Substitutions at the interface of a nanobody and ZapA

The starting design is a 114-residue nanobody (VHH) that lies along a helical surface of its target, the cell division protein ZapA from Parvularculaceae. Every structure and binding effect described here is computed rather than measured.

Target sequence: MGQVTIAINGQNYNVTCDDGQEERLKELANYFDGHVSRLAAQIGNIADSRLMLLAGLTVCDELKEAQLLIRDLEDESGLTSEKGAAEIIKSVTDRVHEIAERLEEPSTTA

Starting design: QVQLVESGGGLVQAGGSLRLSCAASGSGSNFAIIGWYRQAPGKQRELVAAIVIFGGERYADSVKGRFTLSRDNAKNTVYLQMNSLKPEDTAVYYCNVYQGQFYWGQGTQVTVSS

Computed backbone of the complex, before any changes:
Amino acid sequence: MGQVTIAINGQNYNVTCDDGQEERLKELANYFDGHVSRLAAQIGNIADSRLMLLAGLTVCDELKEAQLLIRDLEDESGLTSEKGAAEIIKSVTDRVHEIAERLEEPSTTA
Amino acid sequence: QVQLVESGGGLVQAGGSLRLSCAASGSGSNFAIIGWYRQAPGKQRELVAAIVIFGGERYADSVKGRFTLSRDNAKNTVYLQMNSLKPEDTAVYYCNVYQGQFYWGQGTQVTVSS
């Protein structure tokens, strides 16, 4: 078990983590602290517990938006369907499509 | 408040390269989502590439292998390296970031001549 000191809104916390996860935890804390700091600057004098709650909800909101974006990219790419995958393969070889107008020749001349 | 300024667009011949920049101000780094979109005349704006915090880089199939995202946290700037450009890549390119809401740049024109 590793232990890491993180700072959130100027307050230090000692957090236990699995060995090898110390840098990951620091990255997460730094990201979270960025939200807390921005909210503190925007809202001003607010209880720390409410500030942390708002930061947490903001991160949840970001998670939802990230999931939507990833789904949109996967759907656009056609990775979610067999037919889409086949069309992507043909699209990738569209520089070969002029050659593939003679589909049997590209496979015989390669 | 986040303000974005794109730069690096211009006219280039097919097969050429351009590097777009998106400089952010009014916030720190580590946006949850940083995206590049493009819109050709008469077409819908389409997502080209994105960085998702802790989730890596994503690319539309039409640009995969040719376009590369990168960041410079010290300059609070995101780059889109566009190689092997095609006339079909001609569009206005927009960057955006998500931080409570989407913030958009004004766009930079990329024109690829044959």

Numbering is sequential along each chain and follows no antibody scheme. At one end of the site, binder N30 in CDR1 and I53 and F54 in CDR2 gather around target Y31, with F54 also reaching target E27 and L28. In the acidic middle, binder A32 rests on target E62, while Y98 in CDR3 hydrogen-bonds to target D61 and leans on E62 and E65. Beside it, binder Q99 meets target R38.

Further along, binder I33, L47, A50, V52 and R58 cover a largely hydrophobic strip formed by target A66, L69, I70 and L73. At the far edge, binder D61 touches target S77, and binder E46 lies near the like-charged target E76. This design is the first lead, and each variant is built on the current lead and compared with it.

1. After A32->S, the binder is predicted to lose affinity relative to the starting design. Both the alanine and the serine of CDR1 rest against target E62. The hydroxyl makes no evident hydrogen bond, so it may pay the cost of leaving water without a return. A32 stays.

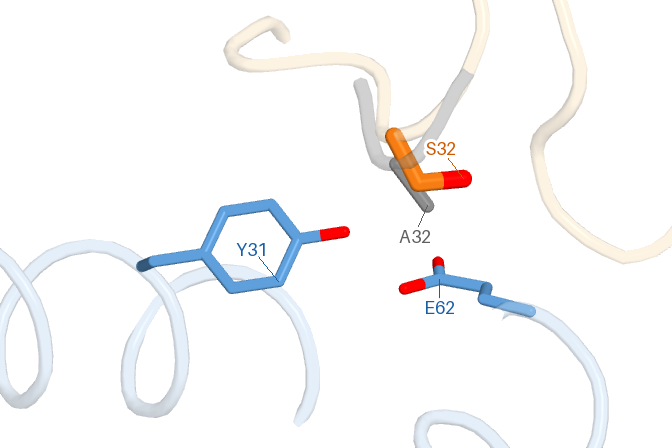
A32->S near target Y31 and E62, with the old side chain in gray, the new one in orange and target residues in blue. Each close-up shows one of several predicted models, with close polar atoms joined by dashes; the text goes by what most predictions agree on, which may be fewer bonds.

2. With I33->W, binding is expected to decrease sharply. Binder I33 fits against target E65, A66 and L69, whereas the tryptophan variant cannot be placed reliably on the target. The indole is probably too large for a space that accommodates a compact aliphatic side chain. I33 is retained.

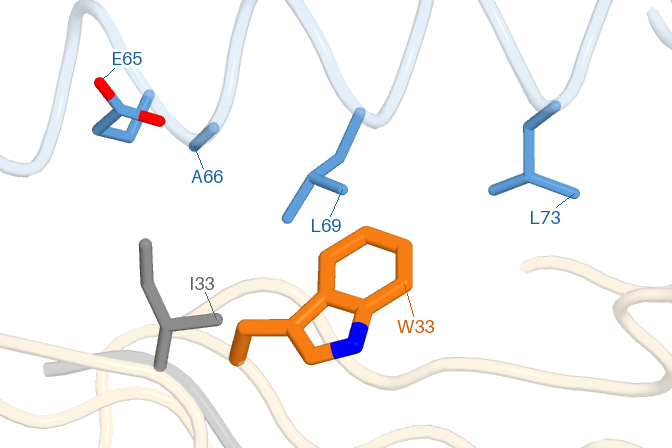
I33->W with target E65, A66, L69 and L73.

3. The Y98->Q variant is predicted to bind the target worse. The tyrosine hydrogen-bonds to target D61 and lies across E62 and E65, but with glutamine the binding mode becomes uncertain. A shorter, neutral side chain may be unable to engage this acidic cluster as well. The lead is unchanged.

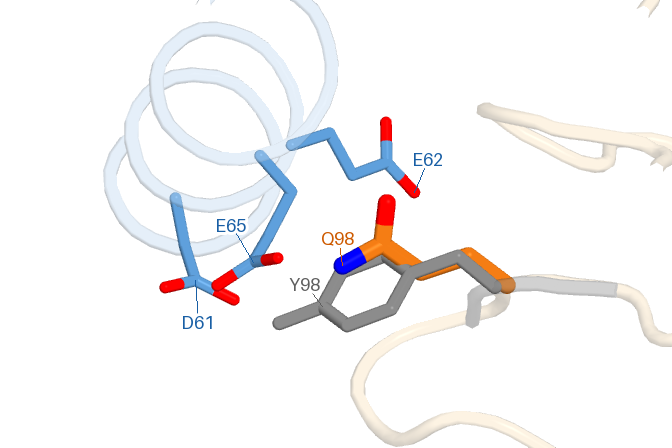
Y98->Q, with the variant laid onto the earlier design's pose, beside target D61, E62 and E65.

4. Adding G55->V should make binding tighter in the model. Neither residue holds a persistent contact with the target at this CDR2 position, so the contacts do not explain the gain. Replacing a flexible glycine may steady the loop that carries binder I53 and F54. This variant becomes the current lead.

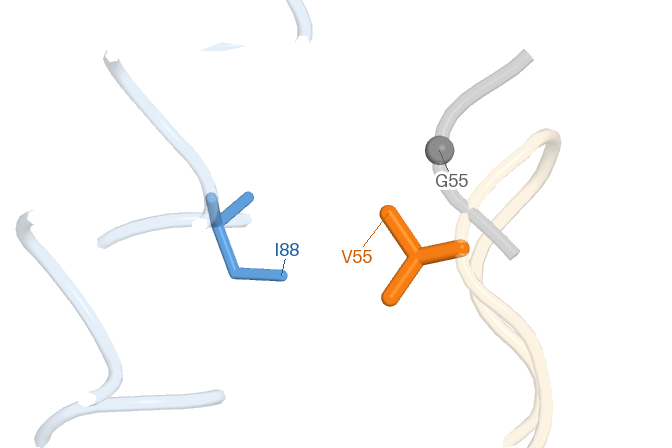
G55->V with target I88.

5. After V55->R, the predicted affinity falls below that of the current lead. Arginine finds no lasting partner on the target either, and binder I33 loses its contact with target L69. The long, charged side chain may disturb the seating of the binder indirectly. V55 is kept.

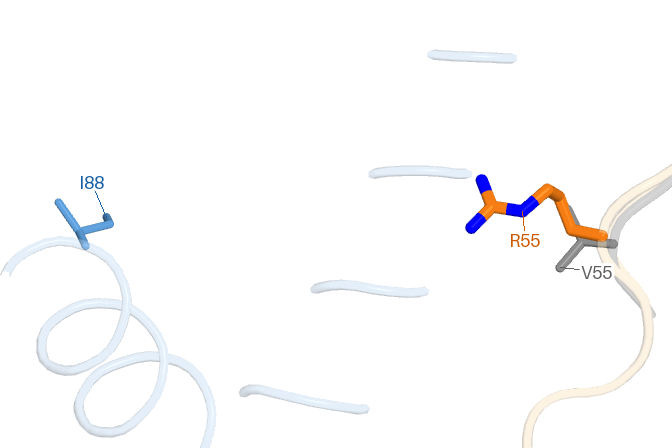
V55->R with target I88.

6. Once I53->T/F54->Y is introduced, binding is expected to decrease. Threonine still touches target Y31, but tyrosine keeps only L28 from the E27, L28 and Y31 patch that phenylalanine covers. Binder N30 also parts from target Y31, I33 from target L69, and Y98 from target D61 as a packing partner. The interface appears to loosen broadly, though neither substitution can be singled out. Both are dropped.

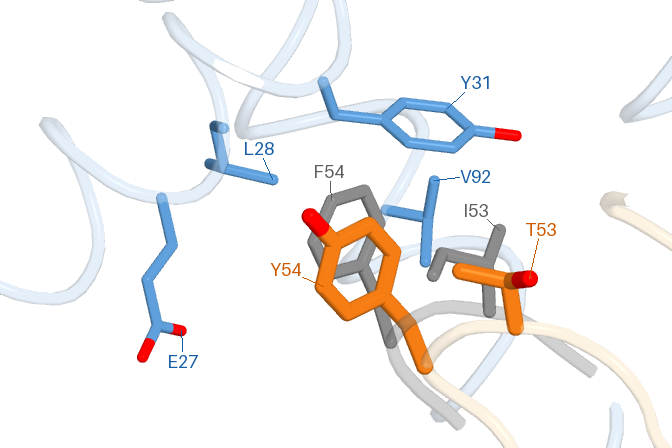
I53->T/F54->Y with target E27, L28, Y31 and V92.

7. The A32->Y/R58->M variant binds worse in the prediction. It also adopts a different pose. Binder Y32 lies against target L54, L57 and D61, hydrogen-bonding to the last, in place of alanine's contact with E62. Binder M58 only grazes target I43 and N45, whereas arginine rests on L73. The new contacts come with a rearranged complex and do not appear to make up for the old fit. The current lead stands.

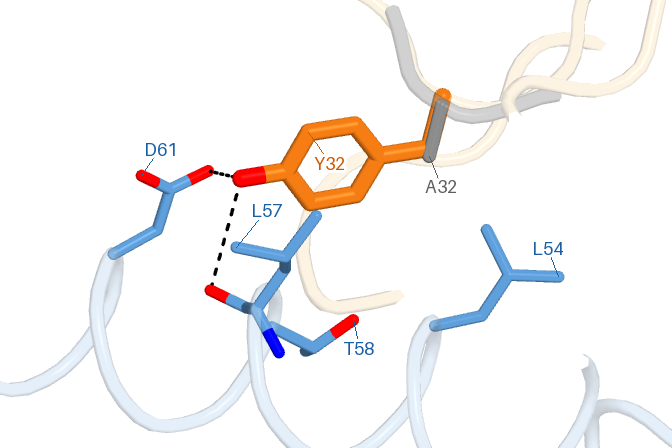
A32->Y, with the old binder laid onto the new pose, beside target L54, L57, T58 and D61.

8. Adding I53->P/F54->H is expected to make binding much weaker. The original CDR2 pair covers target Y31 and reaches E27 and L28, while the variant has no well-defined position on the target. Proline restricts the backbone, and histidine offers a smaller, more polar ring, so either could undermine this patch. Neither is carried forward.

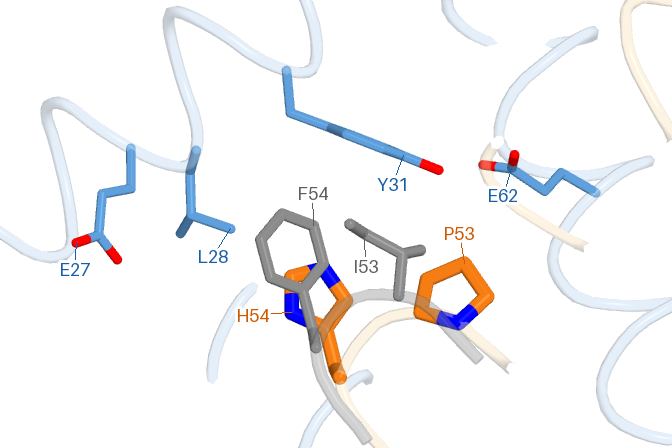
I53->P/F54->H with target E27, L28, Y31 and E62.

9. After F54->Y/Y98->F, the binder shows a large predicted loss in affinity. No dependable complex emerges. The pair adds a hydroxyl at the patch around target Y31 and removes the one that hydrogen-bonds to target D61. Leaving a wholly nonpolar ring among carboxylates is a plausible cause, but the tyrosine at position 54 may contribute too. The lead keeps its residues.

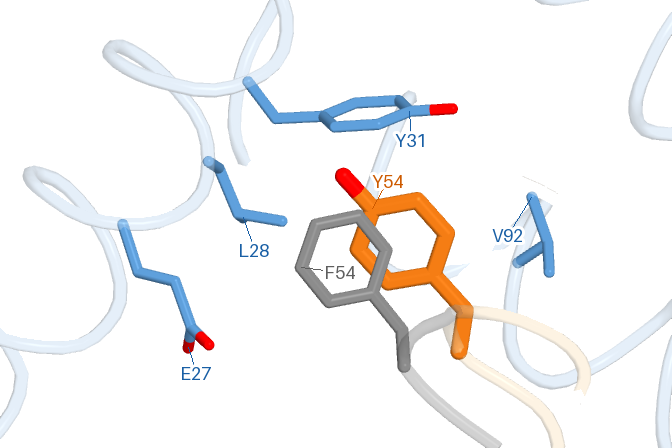
F54->Y, with the variant laid onto the earlier design's pose, beside target E27, L28, Y31 and V92.

10. With Y98->K, binding is expected to increase over the current lead. A salt bridge to target D61 replaces the tyrosine's hydrogen bond, and the lysine still lies along E62 and E65. An aromatic ring is evidently unnecessary here. Reach combined with positive charge, which glutamine and phenylalanine lack, seems to suit the acidic cluster. This variant becomes the current lead.

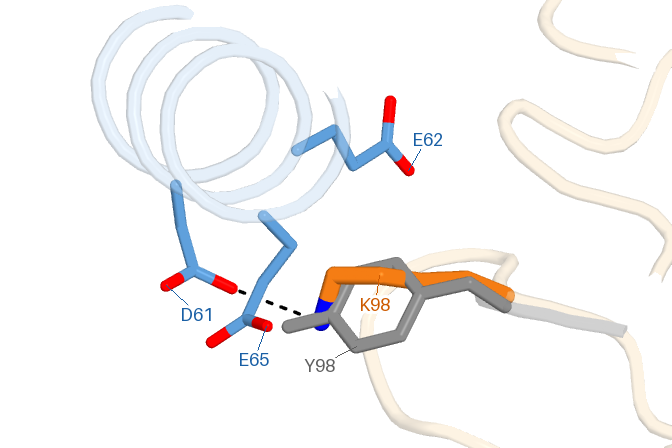
Y98->K with target D61, E62 and E65.

11. The A50->W/I53->V variant is predicted to bind far worse. In the lead, binder A50 touches target L69 and I53 touches target Y31; the variant cannot be positioned with any certainty. Crowding of the hydrophobic strip by tryptophan is the likelier explanation, although the shortening at position 53 is not tested alone. Both substitutions are discarded.

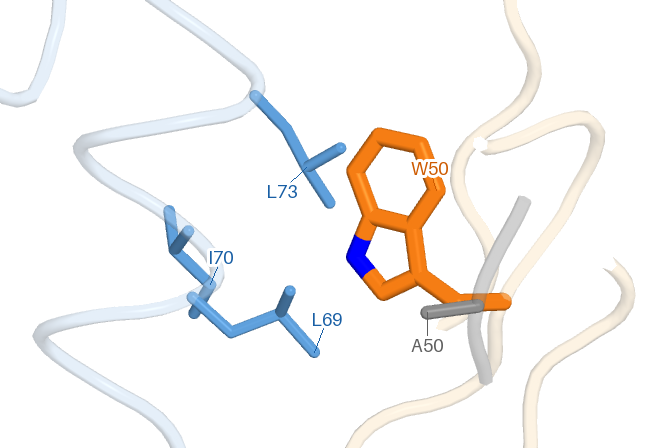
A50->W with target L69, I70 and L73.

12. Adding G100->Y should greatly weaken modelled binding. The backbone of this CDR3 glycine hydrogen-bonds to target E62. Tyrosine gives up that bond and lies against target R38, L39 and T58. A large side chain probably keeps the loop from approaching E62 closely, and the added packing does not compensate. G100 stays.

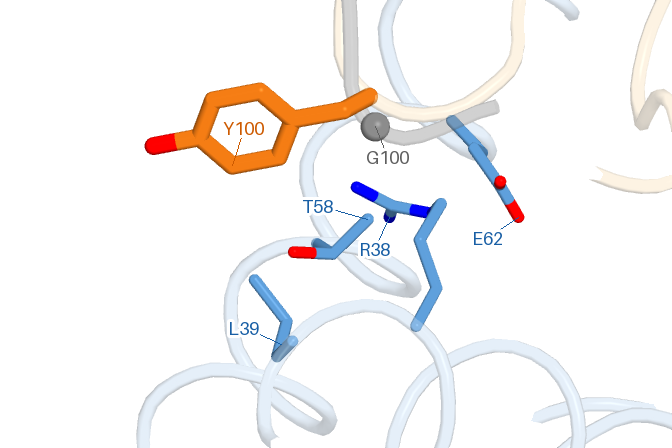
G100->Y with target R38, L39, T58 and E62.

13. After S27->T/G100->R, the predicted affinity is far below that of the current lead. Threonine loses the faint contact that binder S27 has with target R38. Arginine rests on target L39 and T58 and hydrogen-bonds to Q42, but the backbone bond to E62 is again missing. The resemblance to variant 12 points to position 100, without ruling out a part for position 27. Neither change is kept.

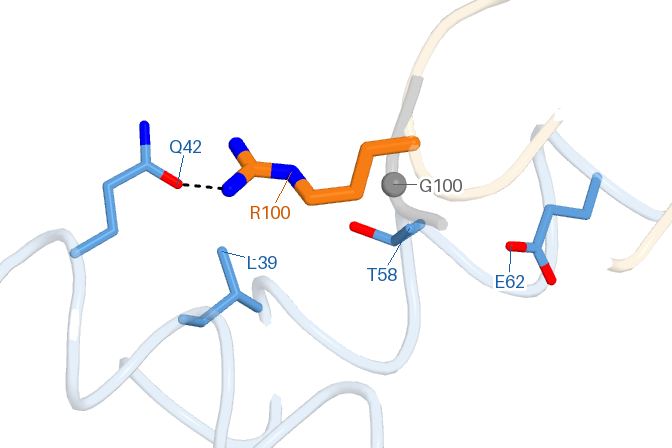
G100->R with target L39, Q42, T58 and E62.

14. Once S27->R is introduced, binding is expected to stay about level with the current lead. Arginine, like serine, only brushes target R38, so this CDR1 position probably lies too far out for the like charges to matter much. Elsewhere, binder D61 gains a hydrogen bond to the backbone of target S77, with no clear net benefit. S27 is retained.

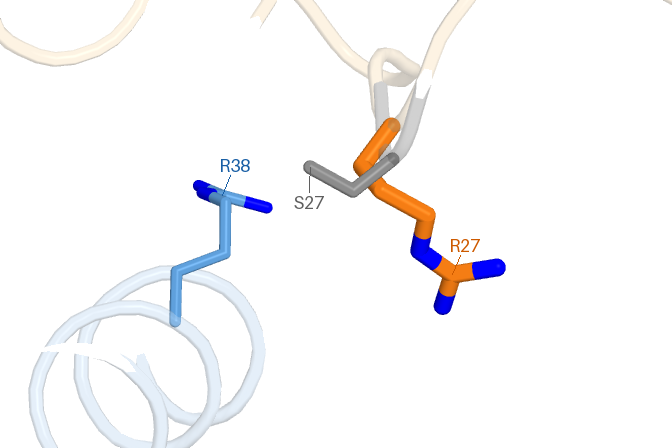
S27->R with target R38.

15. The N30->D variant is predicted to bind the target about as well. Asparagine and aspartate are similar in size, and each rests on target Y31. The new negative charge forms no salt bridge with target R38, perhaps because the side chain is too short. The lead is unchanged.

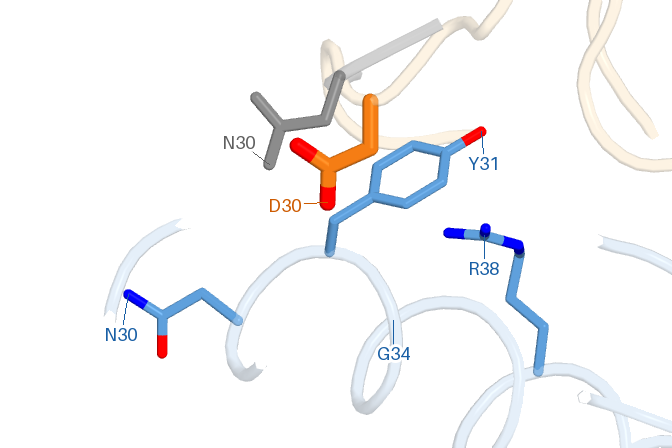
Binder N30->D with target N30, Y31, G34 and R38.

16. Adding I53->L/Y59->N is expected to make binding weaker. Leucine still meets target Y31, and position 59 remains in marginal contact with target L73, so the contacts offer no clear explanation. Altered branching at position 53 or the loss of the ring at 59 could affect the shape of CDR2. Both are set aside.

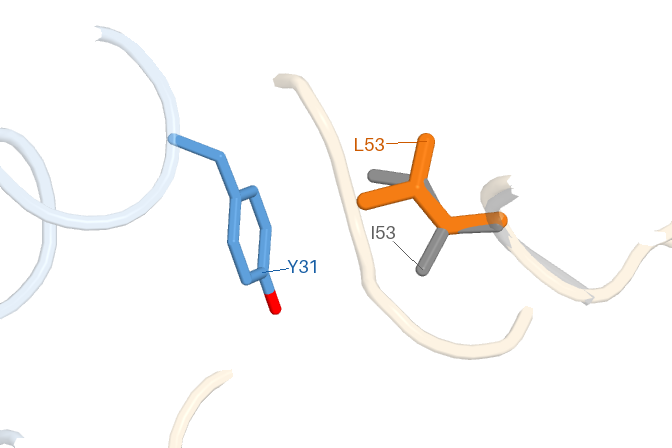
I53->L with target Y31.

17. After F54->W/F102->Y, the binder is predicted to gain affinity over the current lead. Tryptophan preserves the packing against target E27, L28 and Y31 and adds a hydrogen bond to E27. In CDR3, tyrosine keeps phenylalanine's contact with target E65 and also hydrogen-bonds to it. Each ring thus gains a donor beside a carboxylate, though their separate contributions are unknown. The pair enters the current lead.

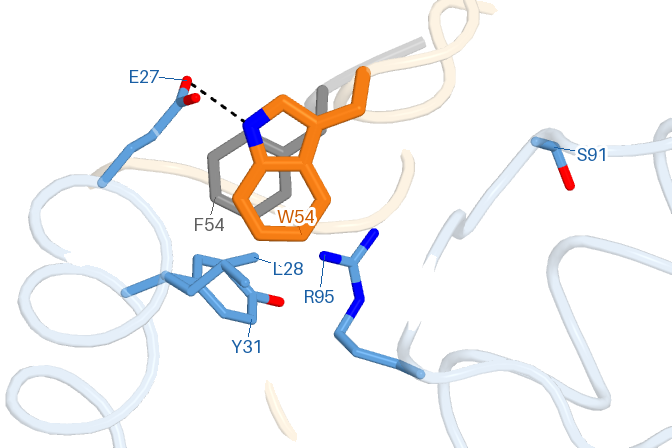
F54->W with target E27, L28, Y31, S91 and R95.

18. With G28->L/N30->Q, binding is expected to increase. Binder position 28 has no consistent contact with the target as either glycine or leucine. At position 30, glutamine exchanges asparagine's contact with target Y31 for a hydrogen bond to target R38, presumably helped by its extra methylene. That bond may explain the gain, but leucine could also shape CDR1. This variant becomes the current lead.

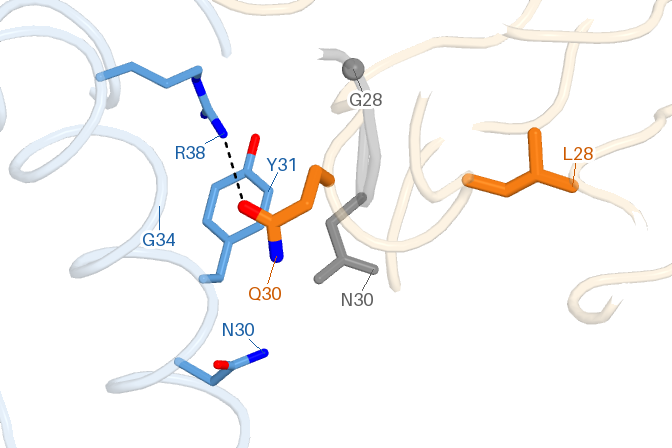
Binder G28->L/N30->Q with target N30, Y31, G34 and R38.

19. The W54->F/Y102->S variant is predicted to bind the target worse. Phenylalanine still covers target L28 and Y31 but no longer engages E27, and serine loses the hydrogen bond to target E65. The salt bridge between binder R58 and target E74 also disappears. The result supports the value of W54 and Y102 as a pair without separating them, and both stay.

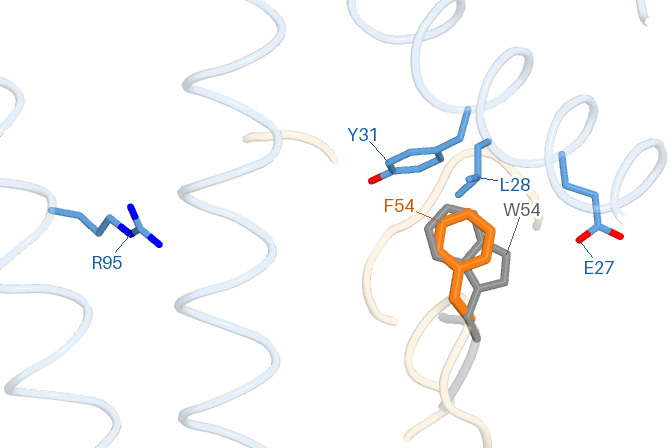
W54->F with target E27, L28, Y31 and R95.

The best design overall is variant 18, which carries G28->L/N30->Q/F54->W/G55->V/Y98->K/F102->Y. It is predicted to bind far better than the starting design, and its interface is modelled with confidence.

Final design: QVQLVESGGGLVQAGGSLRLSCAASGSLSQFAIIGWYRQAPGKQRELVAAIVIWVGERYADSVKGRFTLSRDNAKNTVYLQMNSLKPEDTAVYYCNVKQGQYYWGQGTQVTVSS

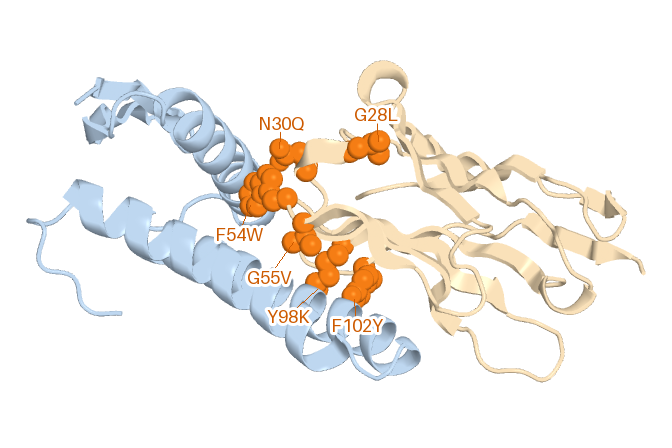
The whole final complex, with the target in pale blue, the binder in pale orange and the side chains that differ from the start as orange spheres.

The predictions favor a binder that meets the target's acidic middle with positive charge and hydrogen-bond donors. Binder K98 pairs with target D61, Y102 bonds to target E65, and G100 brings its backbone to target E62. The lysine has direct support from a single substitution, while the tyrosine improves the prediction as part of a pair.

Around target Y31, the favored arrangement is isoleucine at binder position 53 and, at 54, a broad ring that can also donate a hydrogen bond to target E27. Glutamines at binder positions 30 and 99 supply polar partners for target R38.

Along the strip from target A66 to L73, the predictions favor aliphatic side chains of modest size: binder I33, L47, A50 and V52, joined by V55, which touches target I70 in the final complex. At the end of the strip, binder R58 lies on target L73 and forms a salt bridge with E74, and binder D61 contacts target E76 and S77.

The changes to avoid, on these predictions, are tryptophan at binder position 33 and probably 50, a large side chain at 100, glutamine at 98 and arginine at 55. Position 32 is best left as alanine, and every variant that replaces I53 fares worse, although always alongside another change. Positions 27 and 30 tolerate the charges tried there but gain nothing from them. Extra bulk or polarity appears most useful where it finds a partner while preserving the existing fit.